Designing a minibinder against phosphoribosylglycinamide formyltransferase-1

The target is phosphoribosylglycinamide formyltransferase-1: MTNEQRAEALIQKYGFDFKKISKEEIRLLIKTEITHFQEGSSEYLRLLCGYLYCIGDISDVSLIERAKYDLNMDVGCMIDQEWIDSLKNGGIEDEYVRTRDEIIKSFIFYYKDFKAEDYEMYL

The starting binder is a helical protein of 80 residues: HKNPKMFIKKLDKYIVFFKKETSKVKKVDEELAKKMDESIQVLEDVFNKIKDKITDEDREIVKAKINELKQIVKDFKKRG

Predicted complex (target, then binder):
């Protein structure tokens, strides 16, 4: 499966009911990806980090930071610094950080119509 | 035939990222920052053009400029 196919499958499994998502499972999947990143798009790892953001546990800041900064520039571009900043500040709005609710809505908007068959690896 | 909406969303995130990197470079190398700004402007021009349709030429332009910007950022980070 491509990374975008893995992302689509996970969206089909969990949807956007963040209360029913196992954060322990998501953490394990992220740690696995950091150790053995599958060559290709960032979409699977991005989705996983976005799920942790939307669950909203501040203890996950360091794991999201590792995913964003320790792999490659494409992953780094696609994992939003705003997710990290919002978690660190407890969802405080500022000049460059939207409210938590707006960030969650943006995450849902990005993935709600996501289809691996429509994906273009190279922008 | 490909749906350009995801391509446009991704391009936006790359532009935002490279603008932030350019600001860092500008503090120590204005000439290099100017080169980065020129490449980012090409990306922005494509971004604004392709609201509903993207050509293969547009894809190759974006790919080339993103790869150019990636290399500049990598080389800059090795300097210090």
């Amino acid at each position: 499966m491509t990374n975008e196919q893995r992302a689509e499958a996970l969206i089909q499994k969990y949807g956007f009911d963040f209360k029913k998502i196992s954060k322990e499972e998501i953490r394990l999947l992220i740690k696995t990806e950091i150790t053995h990143f599958q060559e290709g798009s960032s979409e699977y790892l991005r989705l996983l980090c976005g799920y942790l953001y939307c669950i909203g546990d501040i203890s996950d800041v360091s794991l999201i930071e590792r995913a964003k900064y320790d792999l490659n520039m494409d992953v780094g571009c696609m994992i939003d610094q705003e997710w990290i900043d919002s978690l660190k500040n407890g969802g405080i709005e500022d000049e460059y950080v939207r409210t938590r609710d707006e960030i969650i809505k943006s995450f849902i908007f990005y993935y709600k119509d996501f289809k691996a068959e429509d994906y273009e690896m190279y922008l | 035939h490909k749906n350009p909406k995801m391509f446009i969303k991704k391009l936006d995130k790359y532009i935002v990222f490279f603008k932030k990197e350019t600001s860092k470079v500008k503090k120590v190398d204005e000439e290099l920052a100017k080169k980065m700004d020129e490449s980012i402007q090409v990306l922005e021009d494509v971004f604004n053009k392709i609201k509903d349709k993207i050509t293969d030429e547009d894809r190759e332009i974006v790919k080339a400029k993103i790869n150019e910007l990636k290399q500049i950022v990598k080389d800059f980070k090795k300097r210090g």

The site includes a hydrophobic patch formed by target M73, C77 and M78, with acidic D74 and D80 nearby, and a stretch near the target's C-terminus that carries Y110, F114, Y119, Y122 and L123. The starting binder lays helix 1 across both regions, with support from helix 3.

All structures and binding effects here are computed, and none has been measured. Each candidate makes swaps in the best binder so far, called the template.

What happens with F to M at position 17 and K to Y at position 20, both in helix 1? The pair is predicted to diminish binding sharply. Binder F17 rests on target M73 and C77, while K20 only grazes target Q81. The candidate cannot be placed reliably on the target, so loss of the ring at 17 is only a suspected cause.

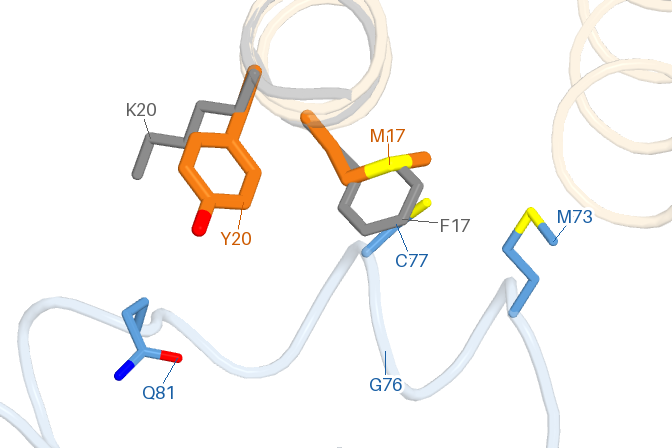
F to M at position 17 and K to Y at position 20 are overlaid on the template's pose, with old side chains gray, new ones orange, and target M73, G76, C77 and Q81 blue. In every panel, a dashed line is a polar contact in that particular model; the discussion ignores those that don't recur across predictions.

How does helix 3 take V to F at position 62 and V to E at position 73? This candidate is a far poorer predicted binder, again with no dependable pose. Binder V62 skims target L123, and binder V73 sits against target M73. A charge beside that methionine may be costly, or the larger ring may not fit.

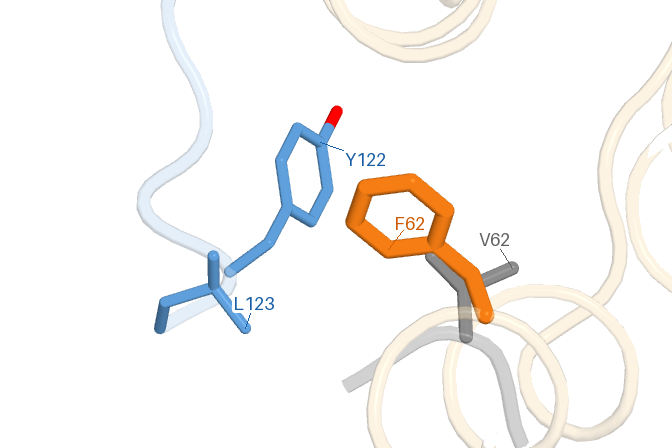
V to F at position 62 is shown with target Y122 and L123.

What about Y to M at position 14 in helix 1, with K to L at position 74 in helix 3? The modelled interaction gets weaker. Binder Y14 hydrogen-bonds to target D74 and touches C77, M78 and L123, whereas methionine keeps only C77 and L123. Binder L74 settles against target M73, but apparently cannot make up for the missing hydroxyl and ring.

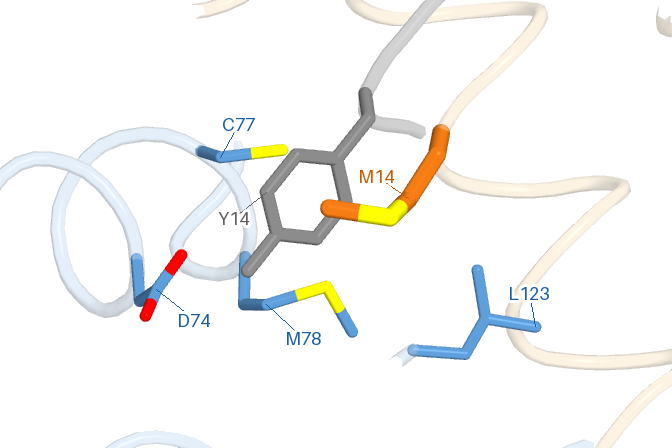
Y to M at position 14 is shown with target D74, C77, M78 and L123.

What follows from N to M at position 3 in the opening loop and K to G at position 13 in helix 1? Predicted binding stays about level. Position 3 lets go of target D118, and glycine gives up lysine's salt bridge to target D80 and its contact with M78. Removing a positive charge near target R46 may compensate, as may a shifted pose that brings binder K5 onto target F109 and Y110.

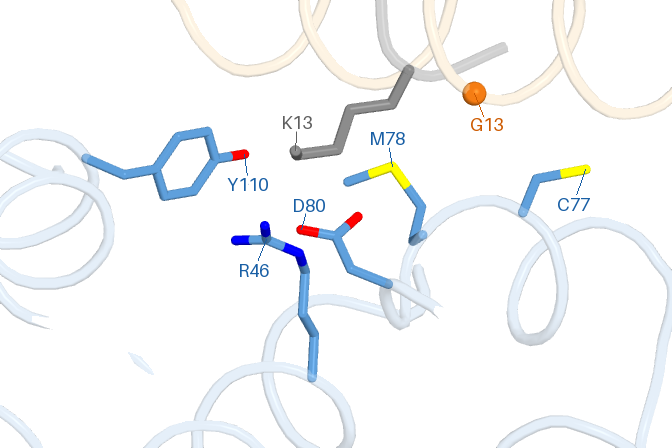
K to G at position 13 is shown with target R46, C77, M78 and D80.

Where do N to R at position 3 and F to M at position 7 lead? The candidate comes out behind in the prediction. Binder R3 finds no lasting partner, and position 7, in helix 1, trades target Y122 and L123 for M121. Since the previous candidate tolerates losing N3, the missing phenyl ring is the likelier cause.

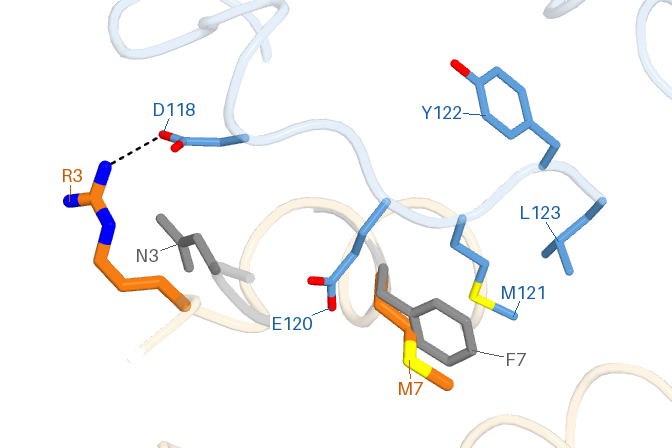
F to M at position 7 and N to R at position 3 appear with target D118, M121, Y122 and L123.

How do K to L at position 2 in the loop and R to K at position 59 in helix 3 fare? The result is expected to be a weaker binder. Leucine still touches target E120, and lysine preserves arginine's salt bridge to that residue, so the contacts leave the drop unexplained.

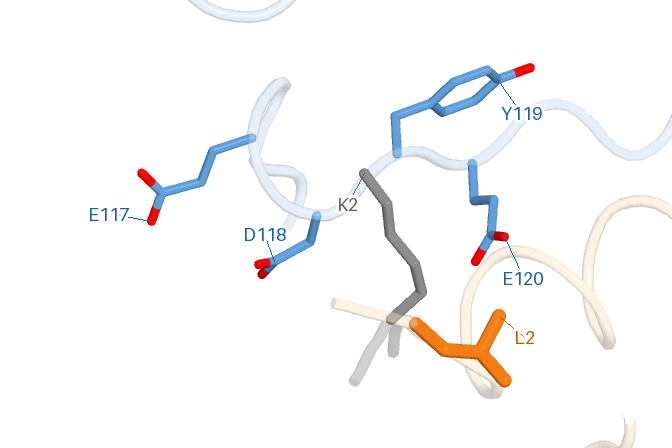
K to L at position 2 is shown with target E117 through E120.

What comes of K to R at position 2 and L to W at position 11? These swaps are predicted to diminish binding. Position 2 leaves target E120 and merely brushes Y122, while position 11 loses its faint contact with target L123. The pose shifts, drawing binder M6 off target F114 and loosening binder K9 from target F109 and Y110. Perhaps the bulky tryptophan changes how helix 1 sits.

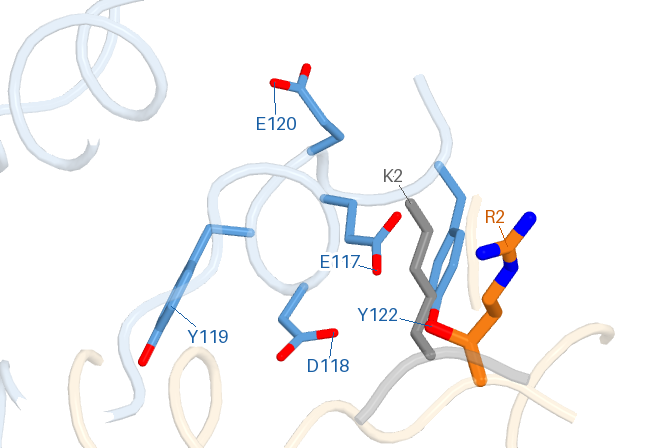
K to R at position 2 is shown with target E117 through E120 and Y122.

And K to P at position 2, with K to Y at position 20? The modelled interaction gets much stronger, and this candidate becomes the template. Binder Y20 lies against target Q81, offering a broad ring where lysine hardly made contact. Proline has no steady partner but may stiffen the loop, so either swap could contribute. The same tyrosine appears in the first candidate, which casts more suspicion on the loss of binder F17 there.

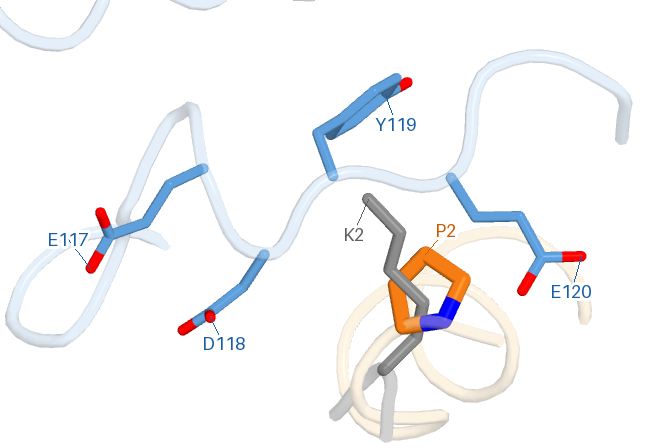
K to P at position 2 is shown with target E117 through E120.

What is the effect of K to T at position 13 and K to E at position 70? The candidate falls far behind in the prediction. Threonine keeps target M78 but loses the salt bridge to D80, and binder E70, in helix 3, loses the one to target D74. Because glycine at 13 is tolerated earlier, placing an acid near an acid at 70 seems the larger problem.

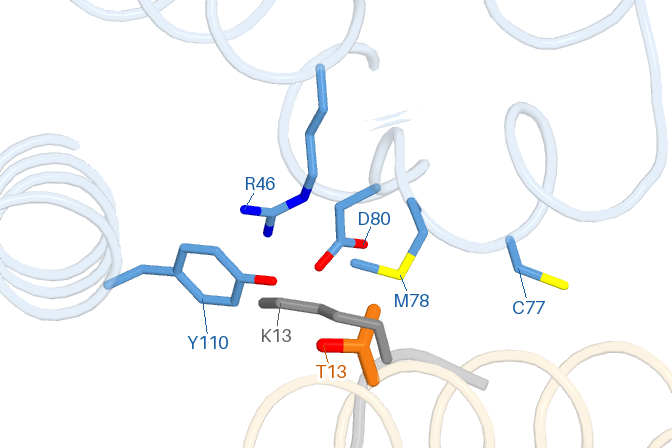
K to T at position 13 is shown with target R46, M78, D80 and Y110.

How does helix 1 respond to K to R at position 10 and F to Y at position 17? This is a poorer predicted binder. Arginine keeps lysine's contacts and adds salt bridges to target E43 and D74, while tyrosine covers target M73, G76 and C77 as before. Binder Y14 no longer presses on target D74, but the contacts give no clear explanation. Burying the new hydroxyl may carry a cost.

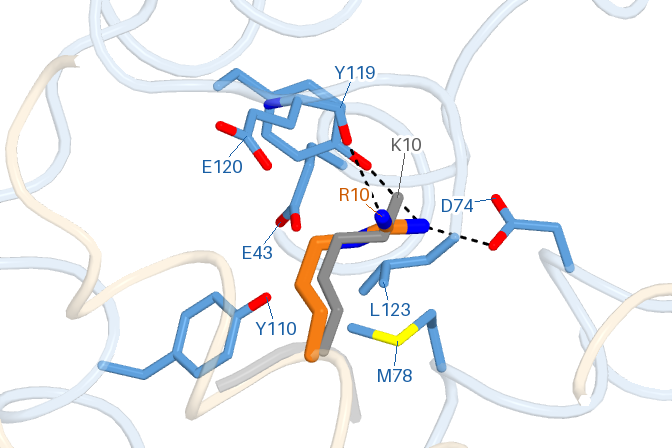
K to R at position 10 is shown with target E43, D74, M78, Y119 and L123.

What do N to D at position 3 and V to I at position 73 bring? The modelled interaction is essentially unchanged. Binder D3 only skirts the acidic target residues D118 and E120. Binder I73 meets target M73 as valine does, suggesting that either branched hydrophobic side chain serves.

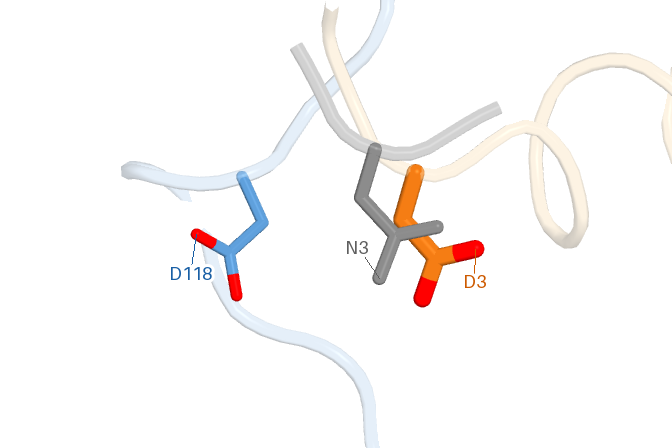
N to D at position 3 is shown with target D118.

What if helix 1 receives K to V at position 9 and K to R at position 13? The prediction is roughly a tie. Valine cannot make lysine's hydrogen bonds to the backbone of target F109 and Y110, while arginine retains the bridge to target D80. The binder shifts, bringing its F17 against target K68 and Y69, which may offset the losses.

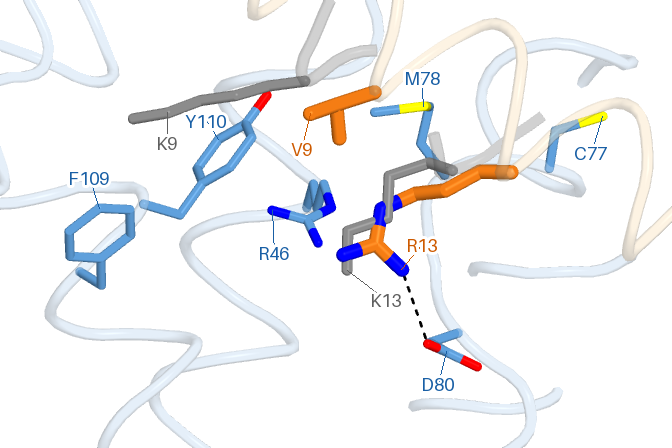
K to R at position 13 and K to V at position 9 appear with target R46, D80, F109 and Y110.

How about K to R at position 9 and Y to S at position 20? The candidate is expected to be a much weaker binder. Arginine gains a salt bridge to target D113, but the small serine loses target Q81, and binder K70 no longer pairs with target D74. This supports a role for the ring at 20, without isolating it.

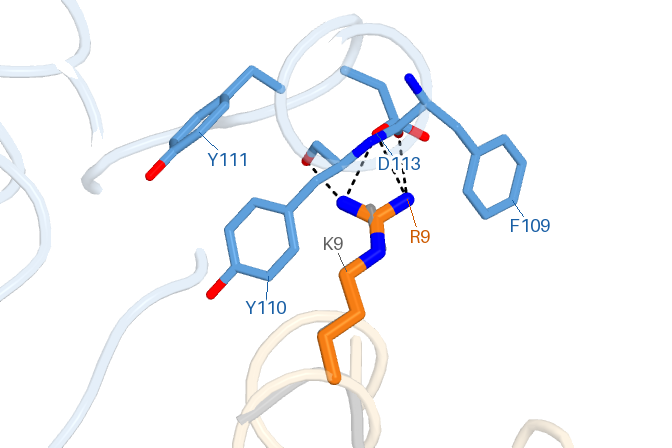
K to R at position 9 is shown with target F109, Y110 and D113.

What results from M to W at position 6 in helix 1 and F to L at position 47 in helix 2? The pair is predicted to boost binding, and both swaps enter the template. Tryptophan keeps methionine's contacts with target Y110, F114 and Y119 and also reaches D118. Its large ring plausibly suits this aromatic cluster. Position 47 stays off the target, though an indirect effect is possible.

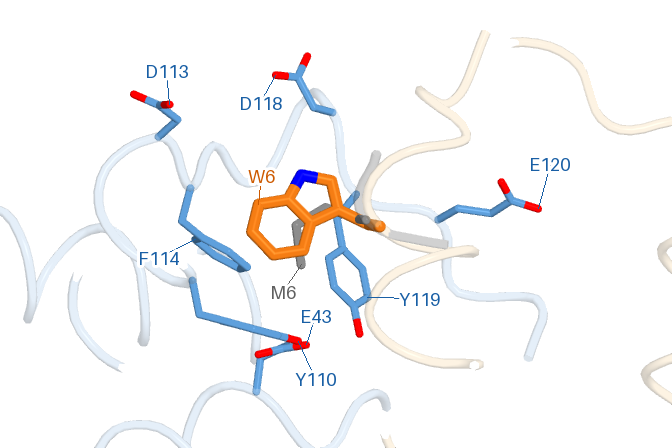
M to W at position 6 is shown with target Y110, F114, D118 and Y119.

Where do F to L at position 17 and F to K at position 18 leave the design? The modelled interaction gets far weaker, and no trustworthy pose emerges. In the template, both rings cover target M73 and C77. A smaller side chain and a charged one probably match that hydrophobic patch badly.

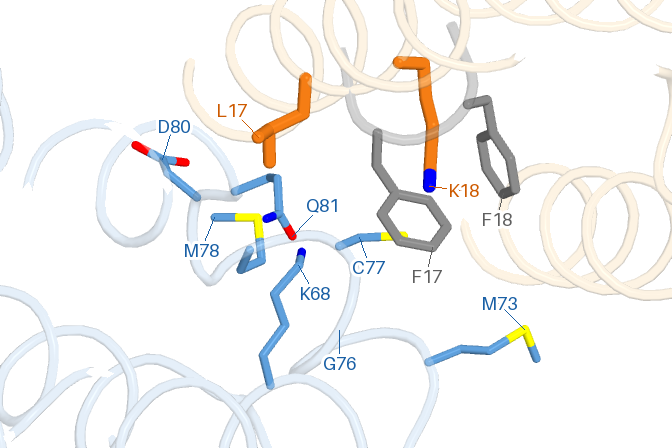
F to L at position 17 and F to K at position 18 appear with target M73, G76 and C77.

What about W to M at position 6 with F to Y at position 17? This candidate comes out far behind in the prediction. Position 6 loses target D118, position 17 loses target M73, and binder F18 lifts off target M73 and C77. Both swaps may contribute, since one reverses part of a predicted gain and the other recurs from an earlier setback.

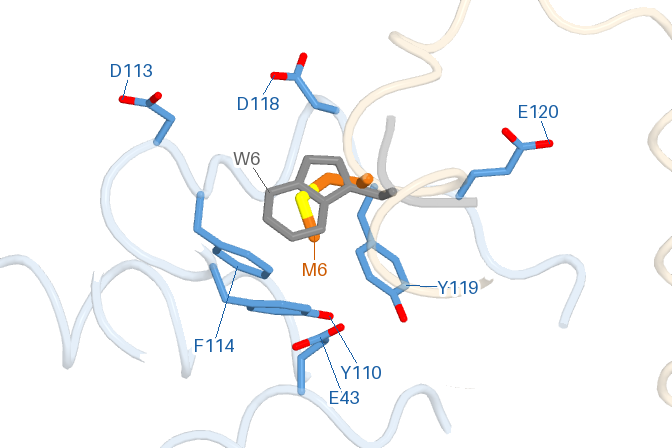
W to M at position 6 is shown with target Y110, F114, D118 and Y119.

How do K to Q at position 35 in helix 2 and K to E at position 63 in helix 3 fare? The candidate is a better predicted binder and becomes the template. Binder Q35 comes just within reach of target M73, while position 63 releases target Y122. The pose shifts, letting binder W6 hydrogen-bond to target D118 and the backbone of binder F7 to target Y122. The gain may come from this resettling, as neither new side chain does much directly.

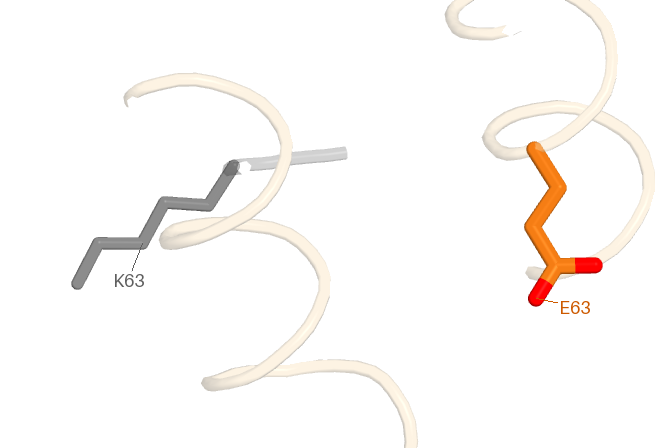
K to E at position 63 is shown with the old binder laid onto the new pose and no target residue near enough to draw.

This template is the best design overall, and a far better predicted binder than the start: HPNPKWFIKKLDKYIVFFKYETSKVKKVDEELAKQMDESIQVLEDVLNKIKDKITDEDREIVEAKINELKQIVKDFKKRG

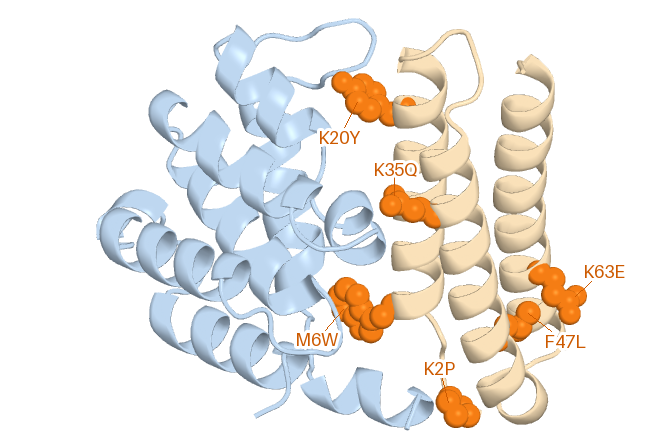
The final complex has the target in pale blue and the binder in pale orange, with side chains that differ from the start as orange spheres.

The predictions favor an aromatic face on binder helix 1. It has W6 in the target's Y110, F114 and Y119 cluster, F7 on target Y122, Y14 hydrogen-bonded to target D74, F17 on the target's M73 and C77 patch, and Y20 against target Q81. Because swaps come in pairs, these individual preferences remain inferences.

Binder K10 and K13 complement target D74 and D80, although position 13, like positions 3 and 9, tolerates some change. In the final pose, helix 2 takes over the supporting role from helix 3, with binder S39 on target M73 and binder V46, K49 and I50 around target Y122.

The predictions disfavor every candidate that replaces binder F17, as well as those that remove the rings at 6, 7, 14 or 20. They also argue against acids at binder positions 70 and 73 while helix 3 faces target M73 and D74, and against counting on extra salt bridges to make up for lost aromatic packing.